Q: The target is an acetyltransferase from Burkholderiaceae: MTETIVVRMAHSDDYPNILALQKANQIGNLTEAERKNGFLSAEIPEERIGALASDTGIVVAYDQAEFAGFFCISRLASWRGNAIIDALVASFEQSEEYASHRISETMCLFGPMCLNQVARGKGILEKMIGLAIESAKTQFENAISFIAVDNARSVNAVAKLGYRPVRRFTSGEREYHALIAEFA

The starting minibinder is: MTRAEAEALVRELAEQRKGATNIEIEFNFENPYAFWFYVEYDDADGRRREIVIEIPFSAAARRRR

The two are predicted to dock like this:
């Protein structure tokens, strides 16, 4: 039996599903055992979801009409002042390969992203990332991301999709991978 | 660089973490850029931690001209 998976850009009717899944996966809302299945270190404020979706977009996925996940594309400038994202940008500015790039003008942020646990293992993340790249490459040359080193599920997922590790960095008391998806 | 050489580097990194004991390293997978490892250890507070750490194959592939 072939399952029907829909991957598309979000509309306002999707926002309650995005916010609910994001809330369920925030690190502070999970036990240590649950965190082994992945967690979020950042979140979209509710008041910003419409502007984000209307500007660079949010990819959503449904599996047989059940909400399966979301994947955000955002401008780095819109996150200025966020401690972790400022540190992510600084880590690229300190890298030999990217120090000379106009990072805020040529790179977008990929994330936050979340999959419903029952939707995992069906290639949905790959489809969401493919659409996100297709959309983002009209304005950006690359996407950057950060993932906590102890978020093993998320690190494995994006590294197996071929994201390039640039370096590790610390923000607060947590260590993160700085990663890049190059659209070339 | 071989996987064995990369594992040795990962062990050195794990041993440098403050207070880390009972270190276990497992090869995870290889992507186009790096060997990736699971590292488990007890931290200074006695909590069991699991992290995923990479060792890149070569700096030469990242050089710009």

A: Every structure and binding effect here is a computational prediction, not a measurement.

Q: Round 1 is binder E54→Y. The glutamate contacts target P165 and forms a salt bridge and backbone hydrogen bond with R168. What happens to binding?

A: Predicted binding improves, making this the baseline. Y54 rests against target P165 and H177 and hydrogen-bonds to R167's backbone. The ring's broader contact probably outweighs the lost salt bridge.

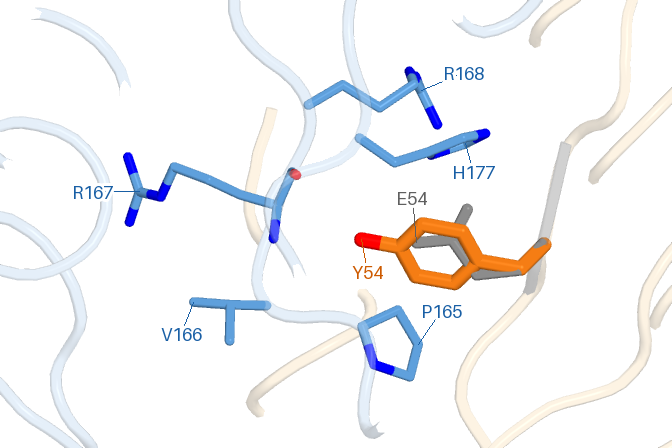
E54→Y near target P165, R167, R168 and H177, with the old side chain gray, the new orange and the target blue. These views use one predicted model apiece and draw its polar contacts as dashes; the description keeps to bonds found in a majority of the models.

Q: Round 2 combines Y33→S, V52→I, Y54→Q and R65→K. Y33 lies against target Y163, R164 and P165, V52 pairs backbones with V149, and R65 grazes R167 and R168. Does this weaken or strengthen binding?

A: It greatly weakens predicted binding, leaving no reliable placement, so the baseline stays. Removing two interface rings may contribute.

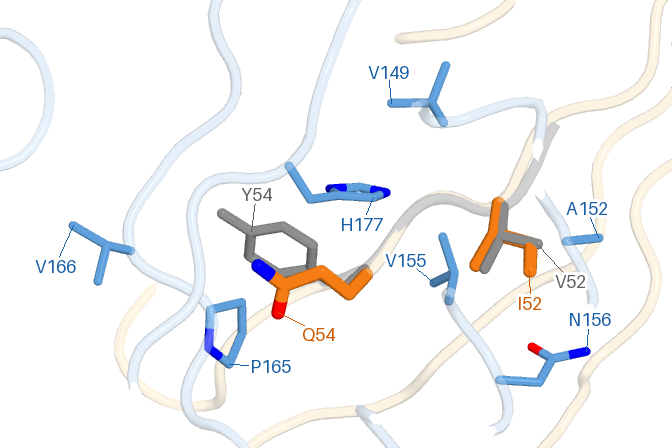
V52→I and Y54→Q overlaid on the baseline pose, near target V149, V155 and P165.

Q: Round 3 is I53→F, where the binder's third strand touches target R168. Is it worth synthesizing for tighter binding?

A: Probably not; predicted binding looks unchanged, and I53 stays. F53 adds contact with target V149 while binder R64 loses target E96, perhaps an even trade.

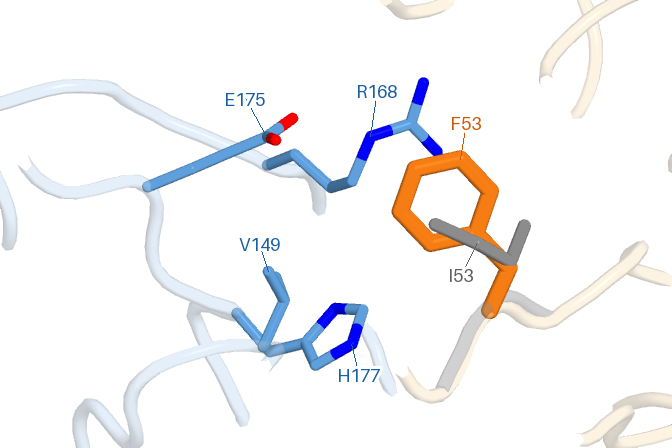
I53→F beside target V149, R168 and H177.

Q: Round 4 makes L13→S, R17→A, A60→L and R65→L. R17 forms a salt bridge with target E175; the others only brush the target. Good idea or bad?

A: Bad for predicted binding, which drops sharply. The E175 bridge disappears, as does binder R64's to target E96, so lost charge pairing is a plausible cause.

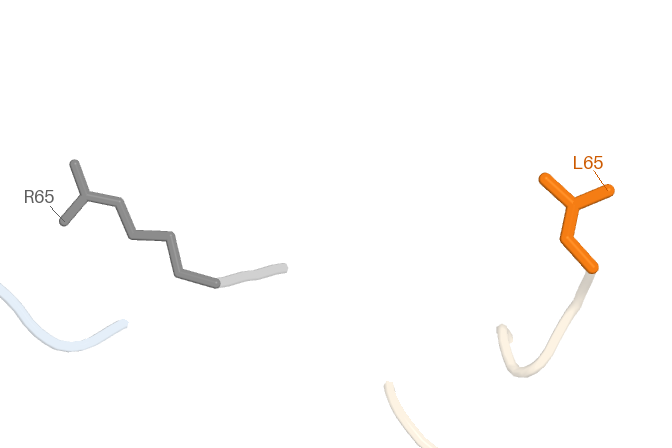
R65→L, with the old binder overlaid on the new pose and no target residue close enough to draw.

Q: Round 5 tries L13→I, F29→L, N31→D and I53→L. F29 covers target N156, A159 and K160, and N31 hydrogen-bonds to the backbone of A159 and Y163. Stronger or weaker?

A: Much weaker in the model, with no dependable pose. Aspartate cannot donate hydrogen bonds as asparagine does, which may matter, but no change is isolated.

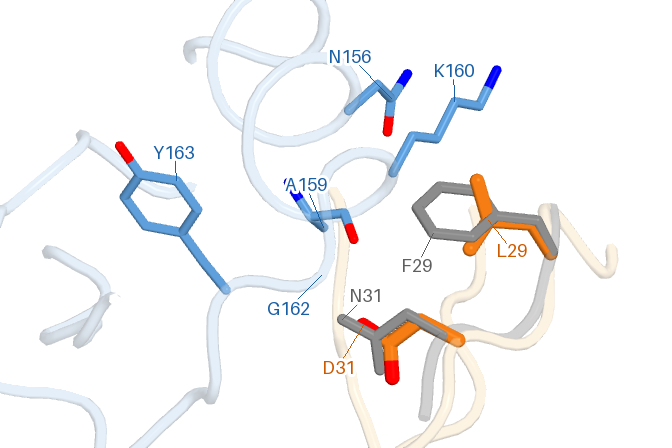
F29→L and N31→D overlaid on the baseline pose, near target A159, K160 and Y163.

Q: Round 6 brings L13→E, W36→L, E50→K and R64→K. Binder W36 spans target V155, A159, P165 and H177; E50 pairs with the target's K36, and R64 with its E96 and E97. Does binding rise?

A: No, it is predicted to fall steeply. Binder L36 reaches only A159, and the salt bridges from positions 50 and 64 vanish. Binder E13 gains one with target R168 but sits near negative E175. Lost packing and charge pairs could both contribute.

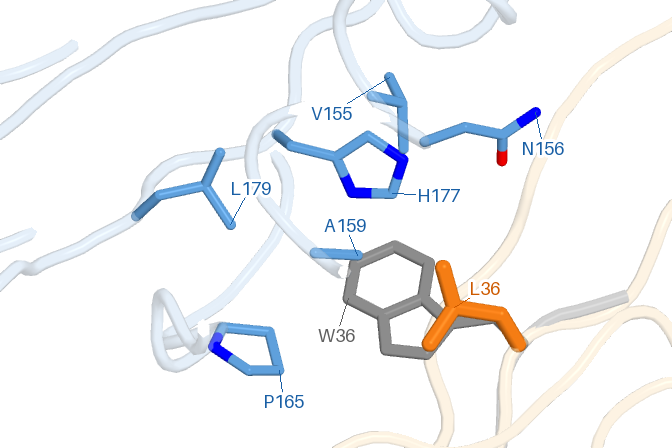
W36→L facing target V155, A159, P165 and H177.

Q: Round 7 changes that same tryptophan alone, W36→I. What is the effect?

A: Predicted binding is badly impaired. I36 touches only target A159, while binder Y54 picks up V155 and A159 but loses its bond to R167. This patch apparently needs tryptophan's breadth, beyond simple hydrophobicity.

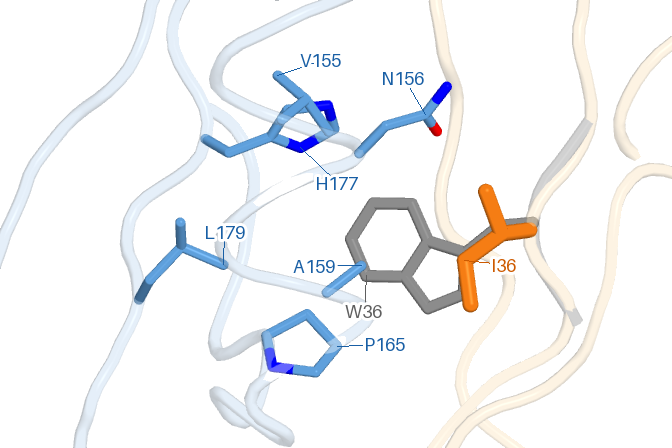
W36→I facing target V155, A159, P165 and H177.

Q: Round 8 makes N28→G, F29→S, V52→I and Y54→T. N28 hydrogen-bonds to target N156, which F29 also touches, while V52 and Y54 both contact H177. Does binding weaken or strengthen?

A: It weakens greatly in the prediction, and the binder's position becomes uncertain. Stripping contacts from two strands at once probably leaves too little to anchor it.

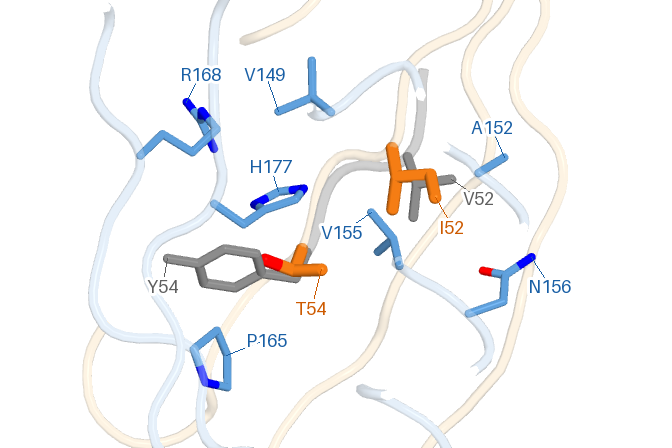
V52→I and Y54→T overlaid on the baseline pose, near target V149, P165 and H177.

Q: Round 9 combines R17→A, N31→L, Y54→L and R65→K. The first three make polar contacts with target E175, the A159 and Y163 backbone, and the R167 backbone, respectively. Worth making?

A: No, it is expected to bind far worse, and no trustworthy pose emerges. Alanine and leucine side chains cannot form those bonds, a likely part of the cost.

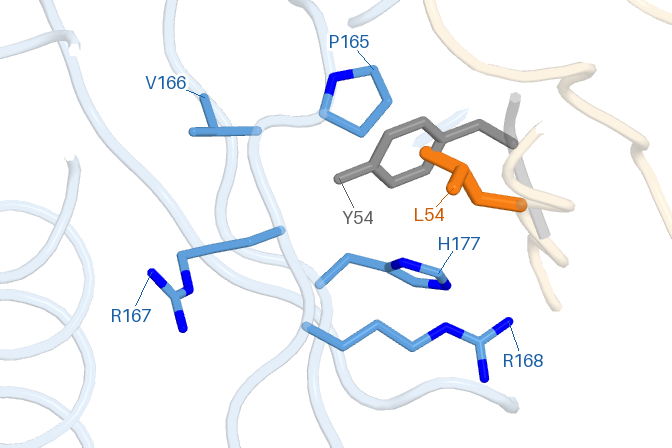
Y54→L near target P165, R167 and H177.

Q: Round 10 is F29→A alone, on the first strand against target N156, A159 and K160. Good idea or bad?

A: Bad; predicted affinity plunges and the binder finds no convincing position. A methyl group is presumably too small to cover this face of the target's helix.

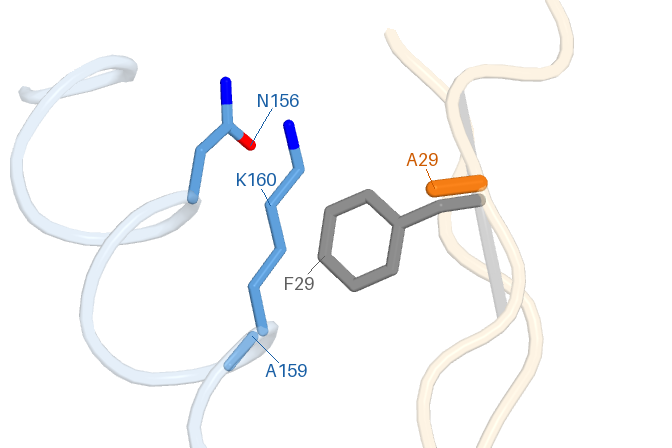
F29→A overlaid on the baseline pose, beside target N156, A159 and K160.

Q: Round 11 brings L13→D, R17→Y, F29→L and R65→E. L13 and R65 skim target R168, R17 pairs with E175, and F29 lies on the helix. Stronger or weaker?

A: Stronger in the prediction, so all four enter the baseline. D13 forms a salt bridge with target R168, Y17 hydrogen-bonds to R168 and E175, and L29 still covers A159 and K160. E65 has no stable contact. Binder W36 gains target L179 and I53 gains V149 and H177, though R64 loses E96. Better pairing around R168 may explain the gain, but the credit belongs to the set.

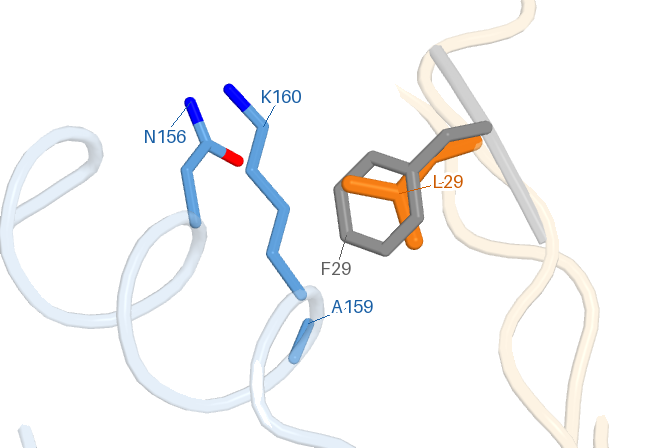
F29→L beside target N156, A159 and K160.

Q: Round 12 tries Y17→R, N31→I, I53→L and R64→K. Y17 and N31 supply hydrogen bonds, I53 contacts target V149, R168 and H177, and R64 sits near R168. Does binding rise?

A: No, computed binding falls sharply and the binder shifts. R17 regains target E175 but puts positive charge beside R168. I31 trades backbone bonds for contact with V158, L53 keeps only R168, and binder N28 and L29 lose their helix contacts. The damage may be cumulative.

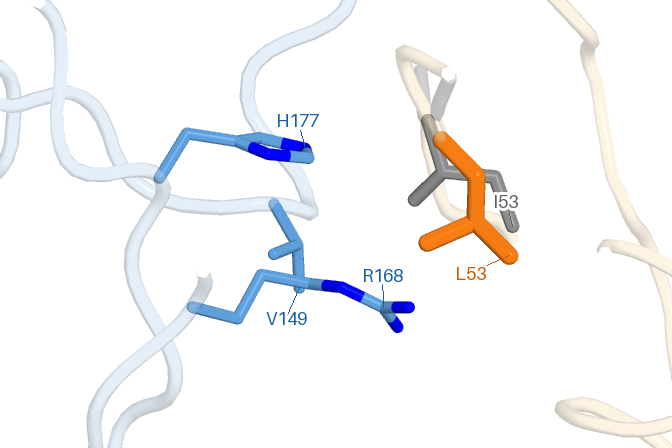
I53→L near target V149, R168 and H177.

Q: Round 13 is Y33→R, in the binder loop resting on target Y163, R164 and P165. What does that do?

A: It severely impairs predicted binding, with no credible pose. Arginine probably sacrifices the ring's packing and may be repelled by target R164.

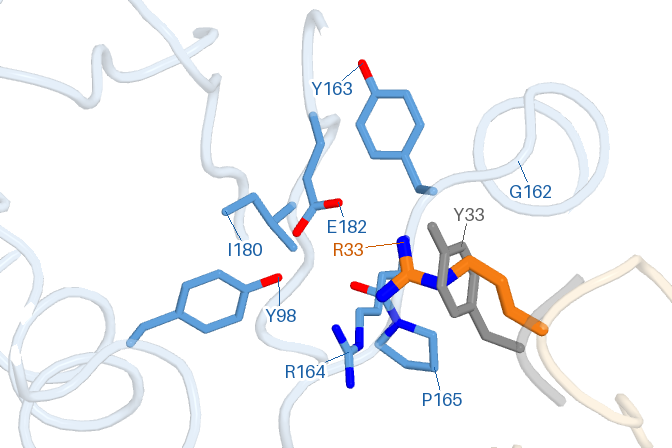
Y33→R overlaid on the baseline pose, near target Y163, R164 and P165.

Q: Round 14 makes D13→S, P32→A, A34→D and Y54→E. D13 pairs with target R168, P32 and A34 graze G162 and P165, and Y54 contacts P165, R167 and H177. Does this weaken or strengthen binding?

A: Modelled binding weakens greatly, and placement is unreliable. Undoing round 1 while removing a salt bridge probably contributes.

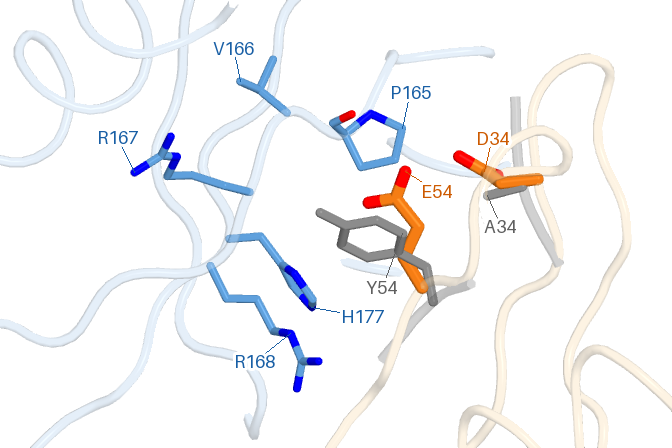
Y54→E and A34→D overlaid on the baseline pose, near target P165, R168 and H177.

Q: Round 15 is I53→P, at the strand position touching target V149, R168 and H177. Worth synthesizing?

A: No, it is predicted to bind far worse, without a settled pose. Proline lacks a backbone NH and likely distorts the strand next to binder V52, which pairs with the target's backbone.

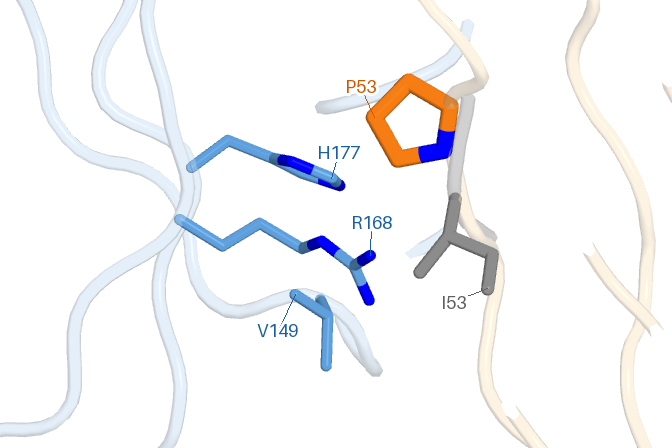
I53→P overlaid on the baseline pose, near target V149, R168 and H177.

Q: Round 16 combines L29→F, Y33→F, E50→R and Y54→L. L29 touches target A159 and K160, E50 brushes D150, and the tyrosines share P165. Good idea or bad?

A: Bad; predicted binding drops steeply and the binder moves. F29 keeps only target A159, F33 only R164, and R50 meets A152. L54 retains P165 and H177 but loses the R167 bond. Binder N28 and N31 also lose hydrogen bonds. The contacts don't reveal which change drives the shift.

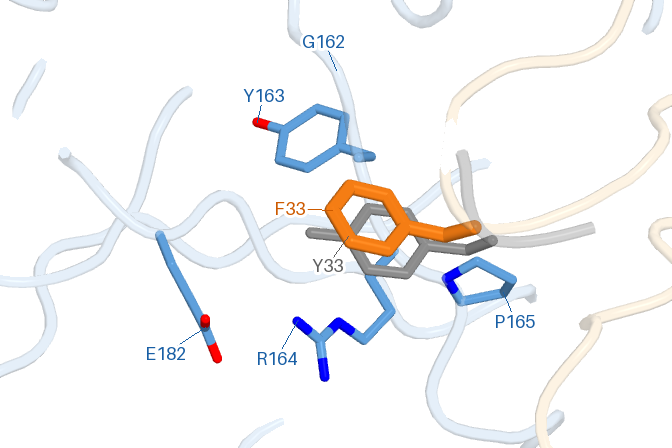
Y33→F near target Y163, R164 and P165.

Q: Which design is best overall?

A: The round 11 baseline, carrying L13→D, R17→Y, F29→L, E54→Y and R65→E. It has a confidently modelled interface and far better predicted binding than the start: MTRAEAEALVREDAEQYKGATNIEIEFNLENPYAFWFYVEYDDADGRRREIVIYIPFSAAARRRE

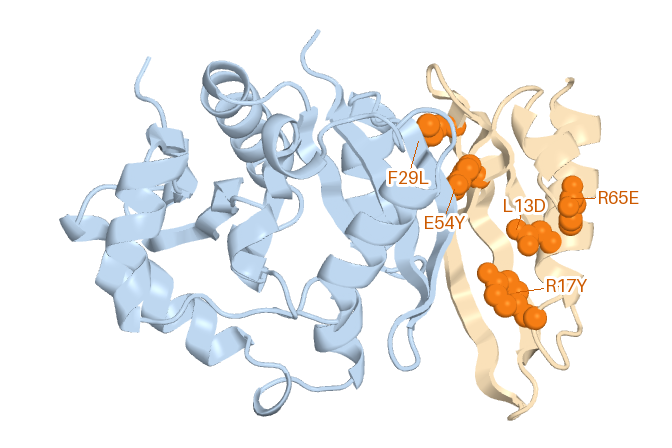
The final complex, with the target pale blue, the binder pale orange and changed side chains as orange spheres.

Q: What does this target want from a binder?

A: The predictions favor aromatic rings around target P165, supplied by binder Y33, W36 and Y54, and a substantial hydrophobic residue at 29 against A159 and K160. They favor an intact third strand, with V52 bonded to target V149 and isoleucine or phenylalanine at 53.

With less direct evidence, they favor D13 and Y17 as polar partners for target R168 and E175, and keeping the hydrogen bonds that binder N28, N31 and Y38 make around the target's helix. They disfavor alanine at 29, arginine at 33, smaller aliphatic residues at 36 and proline at 53.